# Mutating a minibinder against a DUF3846 domain-containing protein from Micrococcales

Target, possibly one domain of the DUF3846 protein: MATFTGIRVDASVDQTVTTAELDGSDMLRSLYSSIGCERIETIELSGGIDAIFDEEGKLTGAEPNDLASAVALVLGFRFLPGDYIAGPVVFLGYTDEGDHVSLTEDQKRAILRAVVIAKG

Starting binder, 76 residues: SMATVRRYLDVIKLFLDLPDFNPDDLALAFELAAKVYTSLVRDGKEGSPEFAQLQELEGRIAIKAIQVAEAERRAQ

Backbone model:
Amino acid sequence: MATFTGIRVDASVDQTVTTAELDGSDMLRSLYSSIGCERIETIELSGGIDAIFDEEGKLTGAEPNDLASAVALVLGFRFLPGDYIAGPVVFLGYTDEGDHVSLTEDQKRAILRAVVIAKG
Amino acid sequence: SMATVRRYLDVIKLFLDLPDFNPDDLALAFELAAKVYTSLVRDGKEGSPEFAQLQELEGRIAIKAIQVAEAERRAQ
């Protein structure tokens, strides 16, 4: 039984930043459960990091995730004007083969430092 | 703001969980803890759950500081 480790940023007013623990034997269903959705979307950030969130979050009225959007911006993603991430976000590493894997310690550092930069 | 305080506490906690905690991590953890302390005291929040969490994390930071210092002496 493999547990994969990421970082989850909630969209709630508390804007919690927590460790995400995902069941590697069924990664897709773990992501659905952690994010609370039926379809995920990914965006590629610098340093081998993917941000994963609800593909339909903006359409269904999920809360804008200002912190996760700012973290993505710090890590090299460029939104179209007025665009943003909605709902909870899970950050994971990815391989050249396109598989999601645990964040490395350096990737965790990058995300955590981006959280600090994004809000001051 | 309390959102910023909670965010910094989250960051400190996750840094402390890194197995390879290094001097740069320690410096940031101390800096964030100081900012949280200053904000909570300024706003009269010494009785808050956030202040209690800060006190616990400061204890963990102190333990890590000793470990980092010993690791640096061994590397020299």

The site centres on a target helix bearing charged E105, D106, K108, R109, R113 and K119 alongside hydrophobic L112, V115 and V116. Beside it lie the target's strand residues I7, V17, T18 and T19, loop residues D14 to T16, and L67. All structures and outcomes here come from computation, not from experiment.

## Round 1: K35->Y

Binder K35, in helix 2, has no stable contact with the target. Predicted verdict on the K35->Y variant: a roughly equivalent binder. Tyrosine finds no lasting partner either, which probably explains the tie. K35 stays.

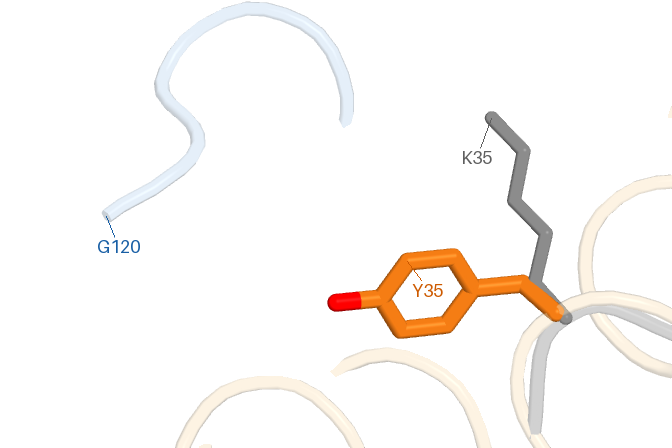
K35->Y near target G120, with the old side chain gray, the new one orange and target residues blue. The close-ups each come from a single predicted structure, whose polar contacts are dashed; the text goes by what most predictions agree on, which may be fewer bonds.

## Round 2: F15->L

Binder F15, in helix 1, rests against target R109 and L112. Assessed for binding, the F15->L variant is predicted to bind far more strongly than the running best. Leucine keeps only the L112 contact, and binder Y8 now reaches target V116. A smaller aliphatic side chain may let the helix settle better than the ring does. The mutation is carried forward.

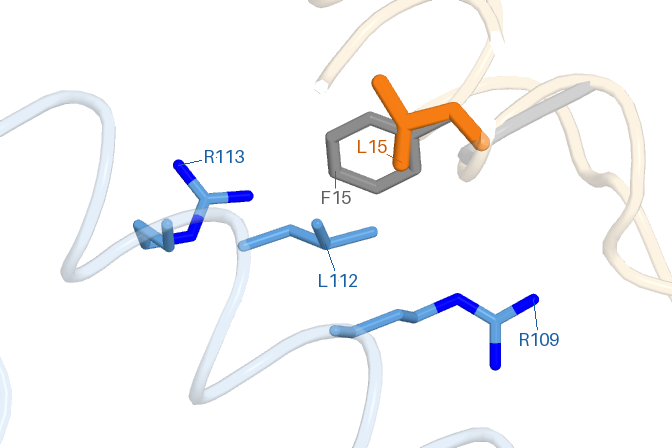
F15->L with target R109, L112 and R113.

## Round 3: F21->M

Binder F21, in the loop after helix 1, only grazes target R109. Versus the running best, F21->M is predicted to bind worse. Methionine holds no target contact, binder L18 and D20 lose contacts with R109, and binder Y8 leaves target V116. The ring may therefore brace the binding loop. F21 stays.

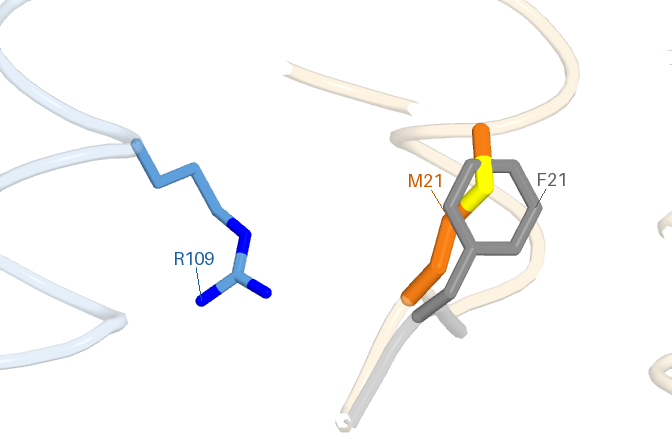
F21->M with target R109.

## Round 4: D25->T

Binder D25, in helix 2, lies against target R109 and forms a salt bridge with it. With D25->T, predicted affinity falls sharply. The variant cannot be placed reliably on the target, so its contacts are unknown, but losing the salt bridge is a plausible cause. D25 stays.

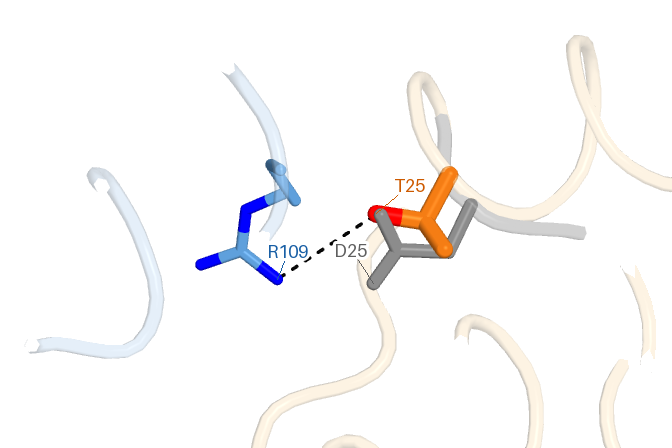
D25->T with target R109.

## Round 5: L18->Q

Binder loop residue L18 nestles among target E105, K108 and R109. Predicted verdict on L18->Q: a greatly impaired binder. No dependable binding arrangement emerges. Leucine probably covers the hydrocarbon stems of these charged side chains, a role that suits polar glutamine poorly. L18 stays.

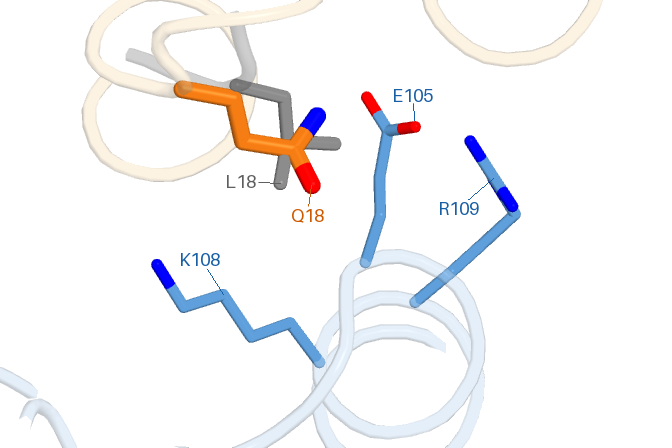
L18->Q with target E105, K108 and R109.

## Round 6: I66->P

Binder I66 sits in helix 3, away from the target. The I66->P variant is predicted to bind more strongly than the running best. Proline makes no target contact either, and binder R7 loses its hydrogen bond to target Q15. The contacts do not explain the gain, and proline usually disrupts helices. The mutation is carried forward with F15->L.

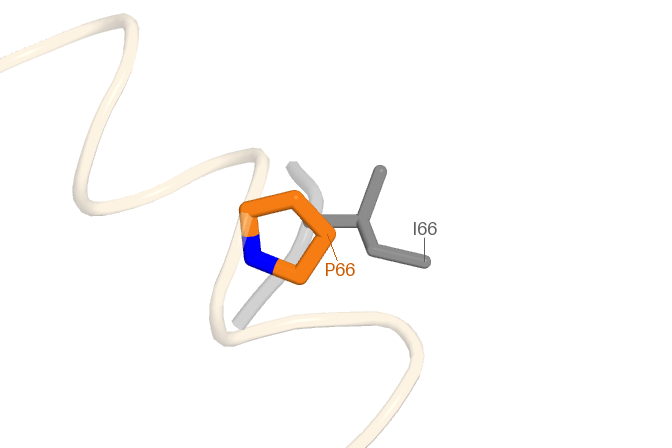
I66->P, with no target residue near enough to draw.

## Round 7: D10->L

Binder D10, in helix 1, touches target V17 and hydrogen-bonds to its backbone. Versus the running best, D10->L is predicted to bind far worse. Leucine meets target T16 instead. Binder R7 regains target Q15, but binder R6 and L14 lose target D14 and I7, respectively. The likely cost is the hydrogen bond, which a hydrocarbon side chain cannot supply. D10 stays.

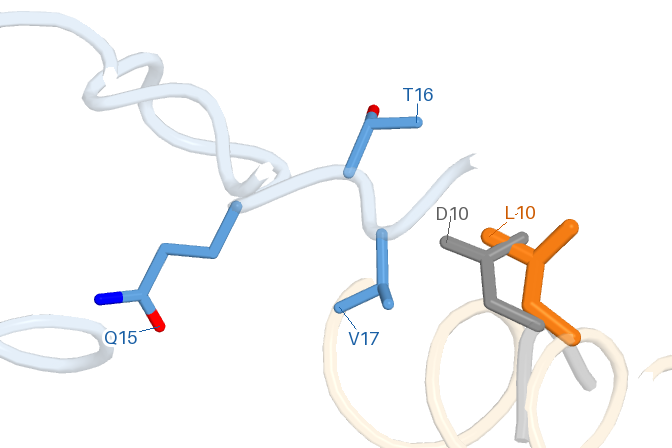
D10->L with target Q15, T16 and V17.

## Round 8: D20->E

Binder loop residue D20 touches target E105, forms a salt bridge with R109 and sits near the like charge of D106. With D20->E, predicted affinity holds about steady. Glutamate hydrogen-bonds through its backbone to target E105 and R109, while binder R6 loses target D14. Repulsion seems merely to shift from D106 to E105. D20 stays.

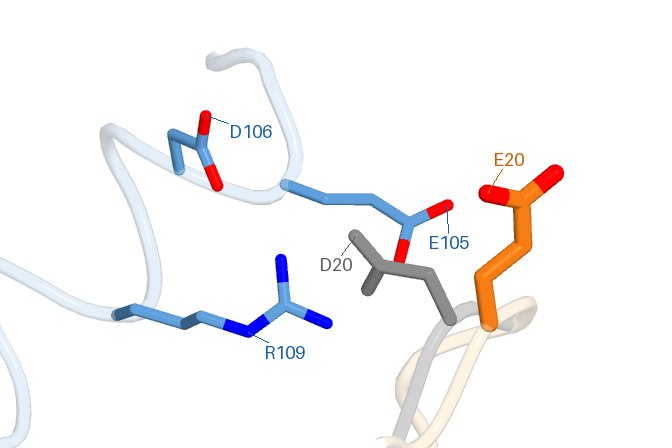
D20->E with target E105, D106 and R109.

## Round 9: L14->Y

Binder L14, in helix 1, fits between target I7, T18 and L112. Predicted verdict on L14->Y: a severely impaired binder. The modelled complex is too uncertain to read contacts from. Tyrosine is probably too bulky for this space between the target's strands and helix. L14 stays.

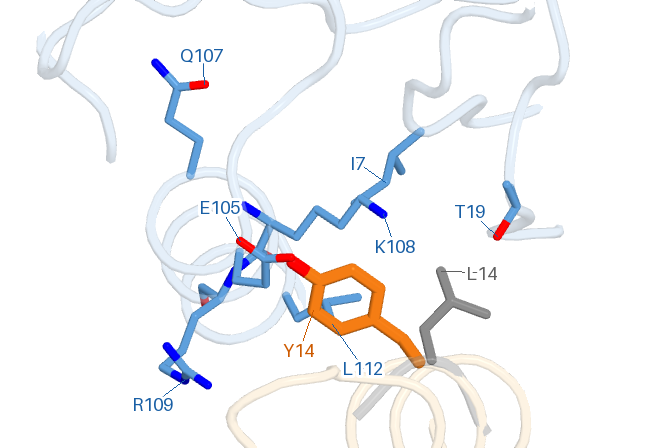
L14->Y, overlaid on the earlier design's pose, with target I7, T19, E105, Q107, K108, R109 and L112.

## Round 10: V11->I

Binder V11, in helix 1, presses against target L112, V115 and V116. The V11->I variant is expected to bind far less strongly than the running best. Isoleucine keeps those partners, but binder L14 loses target I7 and binder R6 loses target D14. In a snug fit, the extra carbon may push the helix outward. V11 stays.

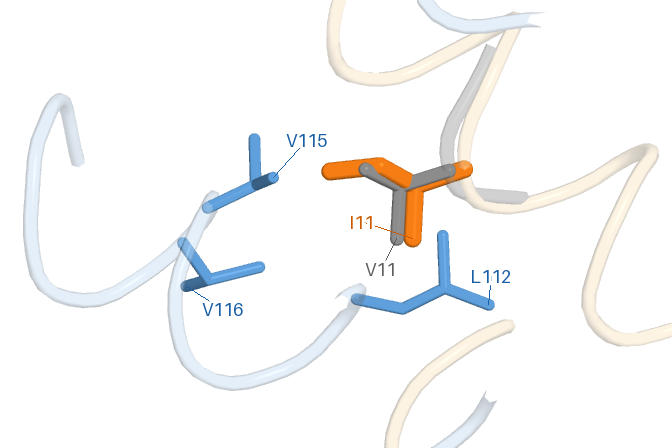
V11->I with target L112, V115 and V116.

## Round 11: L15->V

Binder L15, introduced in round 2, contacts target L112. Versus the running best, L15->V is predicted to bind about equally well. Valine only brushes L112, and binder R6 loses target D14. Avoiding aromatic bulk seems to matter more here than close packing. L15 stays.

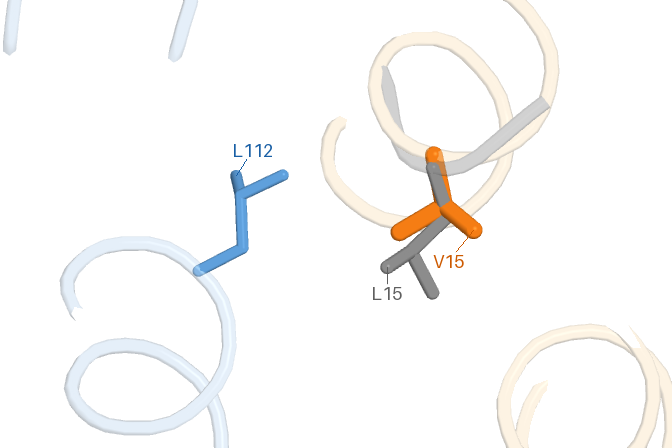
L15->V with target L112.

## Round 12: L32->T

Binder L32, in helix 2, covers target V116. With L32->T, computed affinity falls steeply. Threonine scarcely reaches V116. Binder R6 and L14 lose target D14 and I7, though binder R7 regains target Q15. The shorter, more polar side chain probably leaves the hydrophobic patch poorly covered. L32 stays.

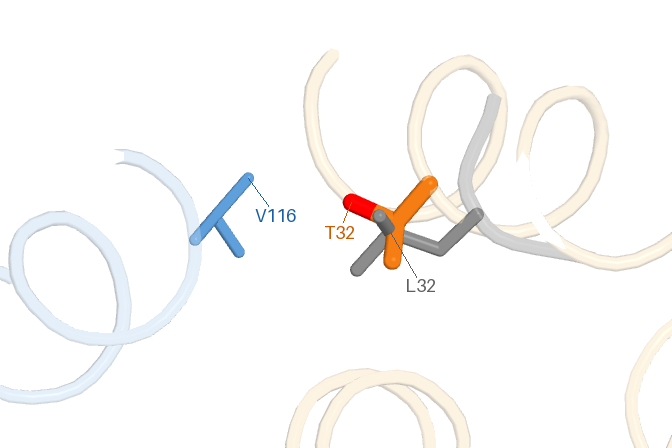
L32->T with target V116.

## Round 13: D24->N

Binder D24, in helix 2, hydrogen-bonds through its backbone to target R113. Predicted verdict on D24->N: an essentially equivalent binder. Asparagine makes only glancing contact with R113, binder R7 regains target Q15, and binder R6 loses target D14. Neither the charge nor the backbone bond appears essential. D24 stays.

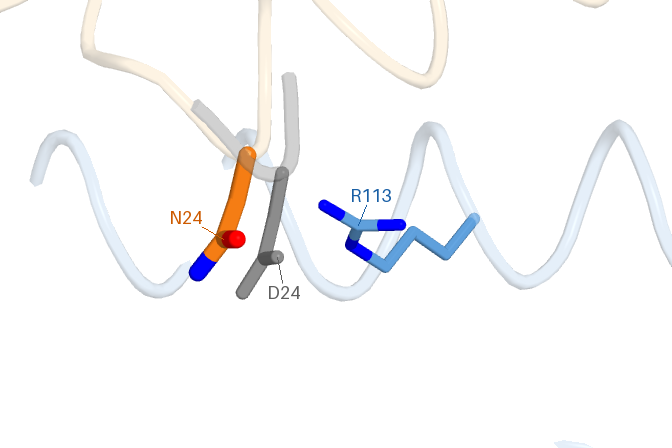
D24->N with target R113.

## Round 14: R7->L

Binder R7, in helix 1, lies along target L67 and V115 and hydrogen-bonds to the backbone of A118. The R7->L variant is predicted to bind about as strongly as the running best. Leucine keeps target L67 and V115 and adds V17 and K119, while binder R6 loses target D14. The added packing may offset the lost hydrogen bond. R7 stays.

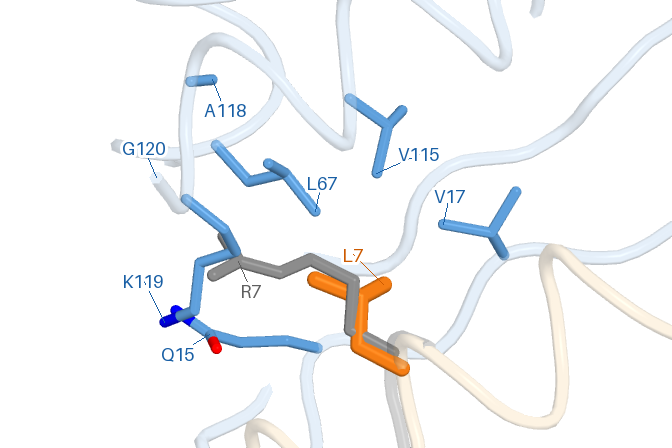
R7->L with target Q15, V17, L67, V115, A118, K119 and G120.

## Round 15: D25->E

In the running best, binder D25 forms salt bridges with target R109 and R113. Versus that design, D25->E is predicted to bind far worse. Glutamate keeps R109 but loses R113. Binder L18 and D20 no longer lie against target E105, nor binder R6 against target D14. Charge alone appears insufficient, and the longer side chain may displace the neighbouring loop. D25 stays.

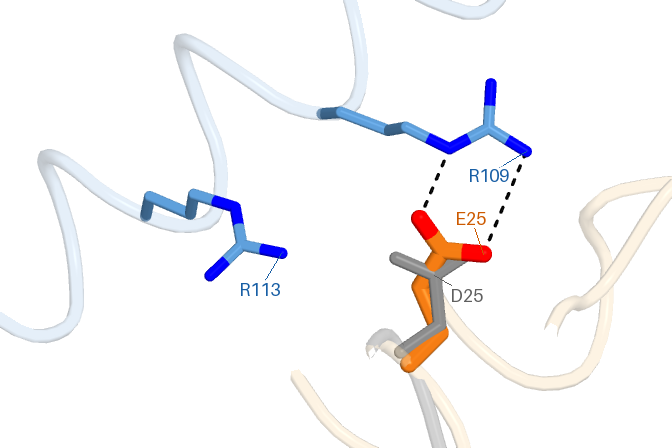
D25->E with target R109 and R113.

## Round 16: R7->T

Binder R7 still contacts target L67, V115 and the A118 backbone. With R7->T, predicted affinity rises. Threonine trades those partners for target K119, which binder Y8 now also touches. A small, uncharged side chain may let this part of helix 1 settle against the lysine better than arginine or leucine does. The mutation is carried forward.

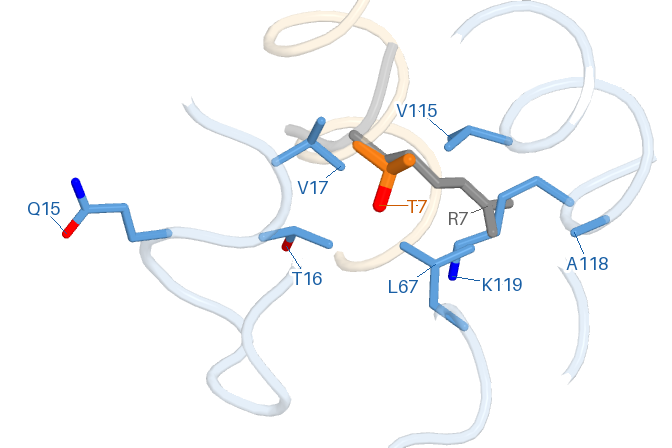
R7->T with target Q15, T16, V17, L67, V115, A118 and K119.

## Round 17: D10->I

Binder D10 still touches target V17 and hydrogen-bonds to its backbone. Predicted verdict on D10->I: an impaired binder. Isoleucine keeps the contact but not the bond. Binder L14 loses target I7 and T18, although binder L28 gains target V116. As with leucine, hydrophobic contact seems unable to replace the polar anchor. D10 stays.

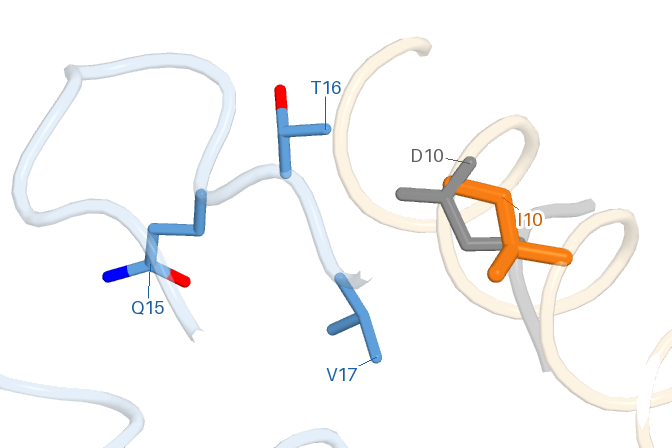
D10->I with target Q15, T16 and V17.

## What the target wants from a binder

The best design overall is R7->T/F15->L/I66->P, which has a confidently modelled interface and is predicted to bind far better than the start.

Final sequence: SMATVRTYLDVIKLLLDLPDFNPDDLALAFELAAKVYTSLVRDGKEGSPEFAQLQELEGRIAIKAPQVAEAERRAQ

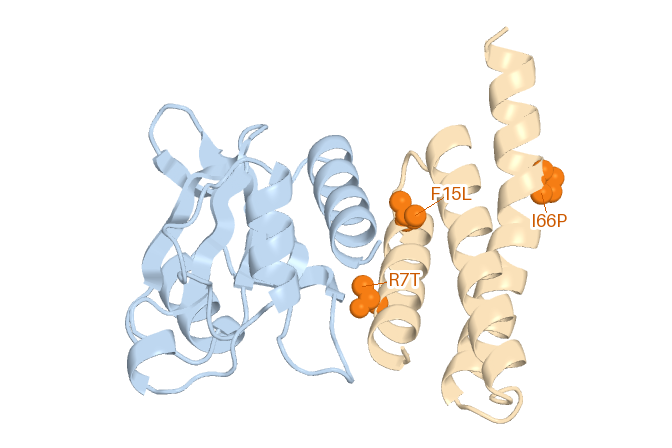
The final complex, with the target pale blue, the binder pale orange and the side chains that differ from the start as orange spheres.

The predictions favor a closely sized aliphatic core on the binder: V11 against target L112, V115 and V116, L14 between the target's strands and helix, L18 among target E105, K108 and R109, and L32 over target V116. Binder position 15 does better with leucine or valine than with phenylalanine, and position 7 does best with threonine among the residues tried.

Around that core, they favor aspartate at binder position 10 for the target's V17 backbone and at position 25 for target R109. Binder F21 may help indirectly, and P66 is favored for reasons the contacts leave open. Binder positions 20, 24 and 35 tolerate the mutations tried.

The predictions argue against extra bulk at binder positions 11 and 14, polar replacements at 18 and 32, and hydrophobic ones at 10. At position 25, both neutral threonine and longer glutamate carry a large predicted cost.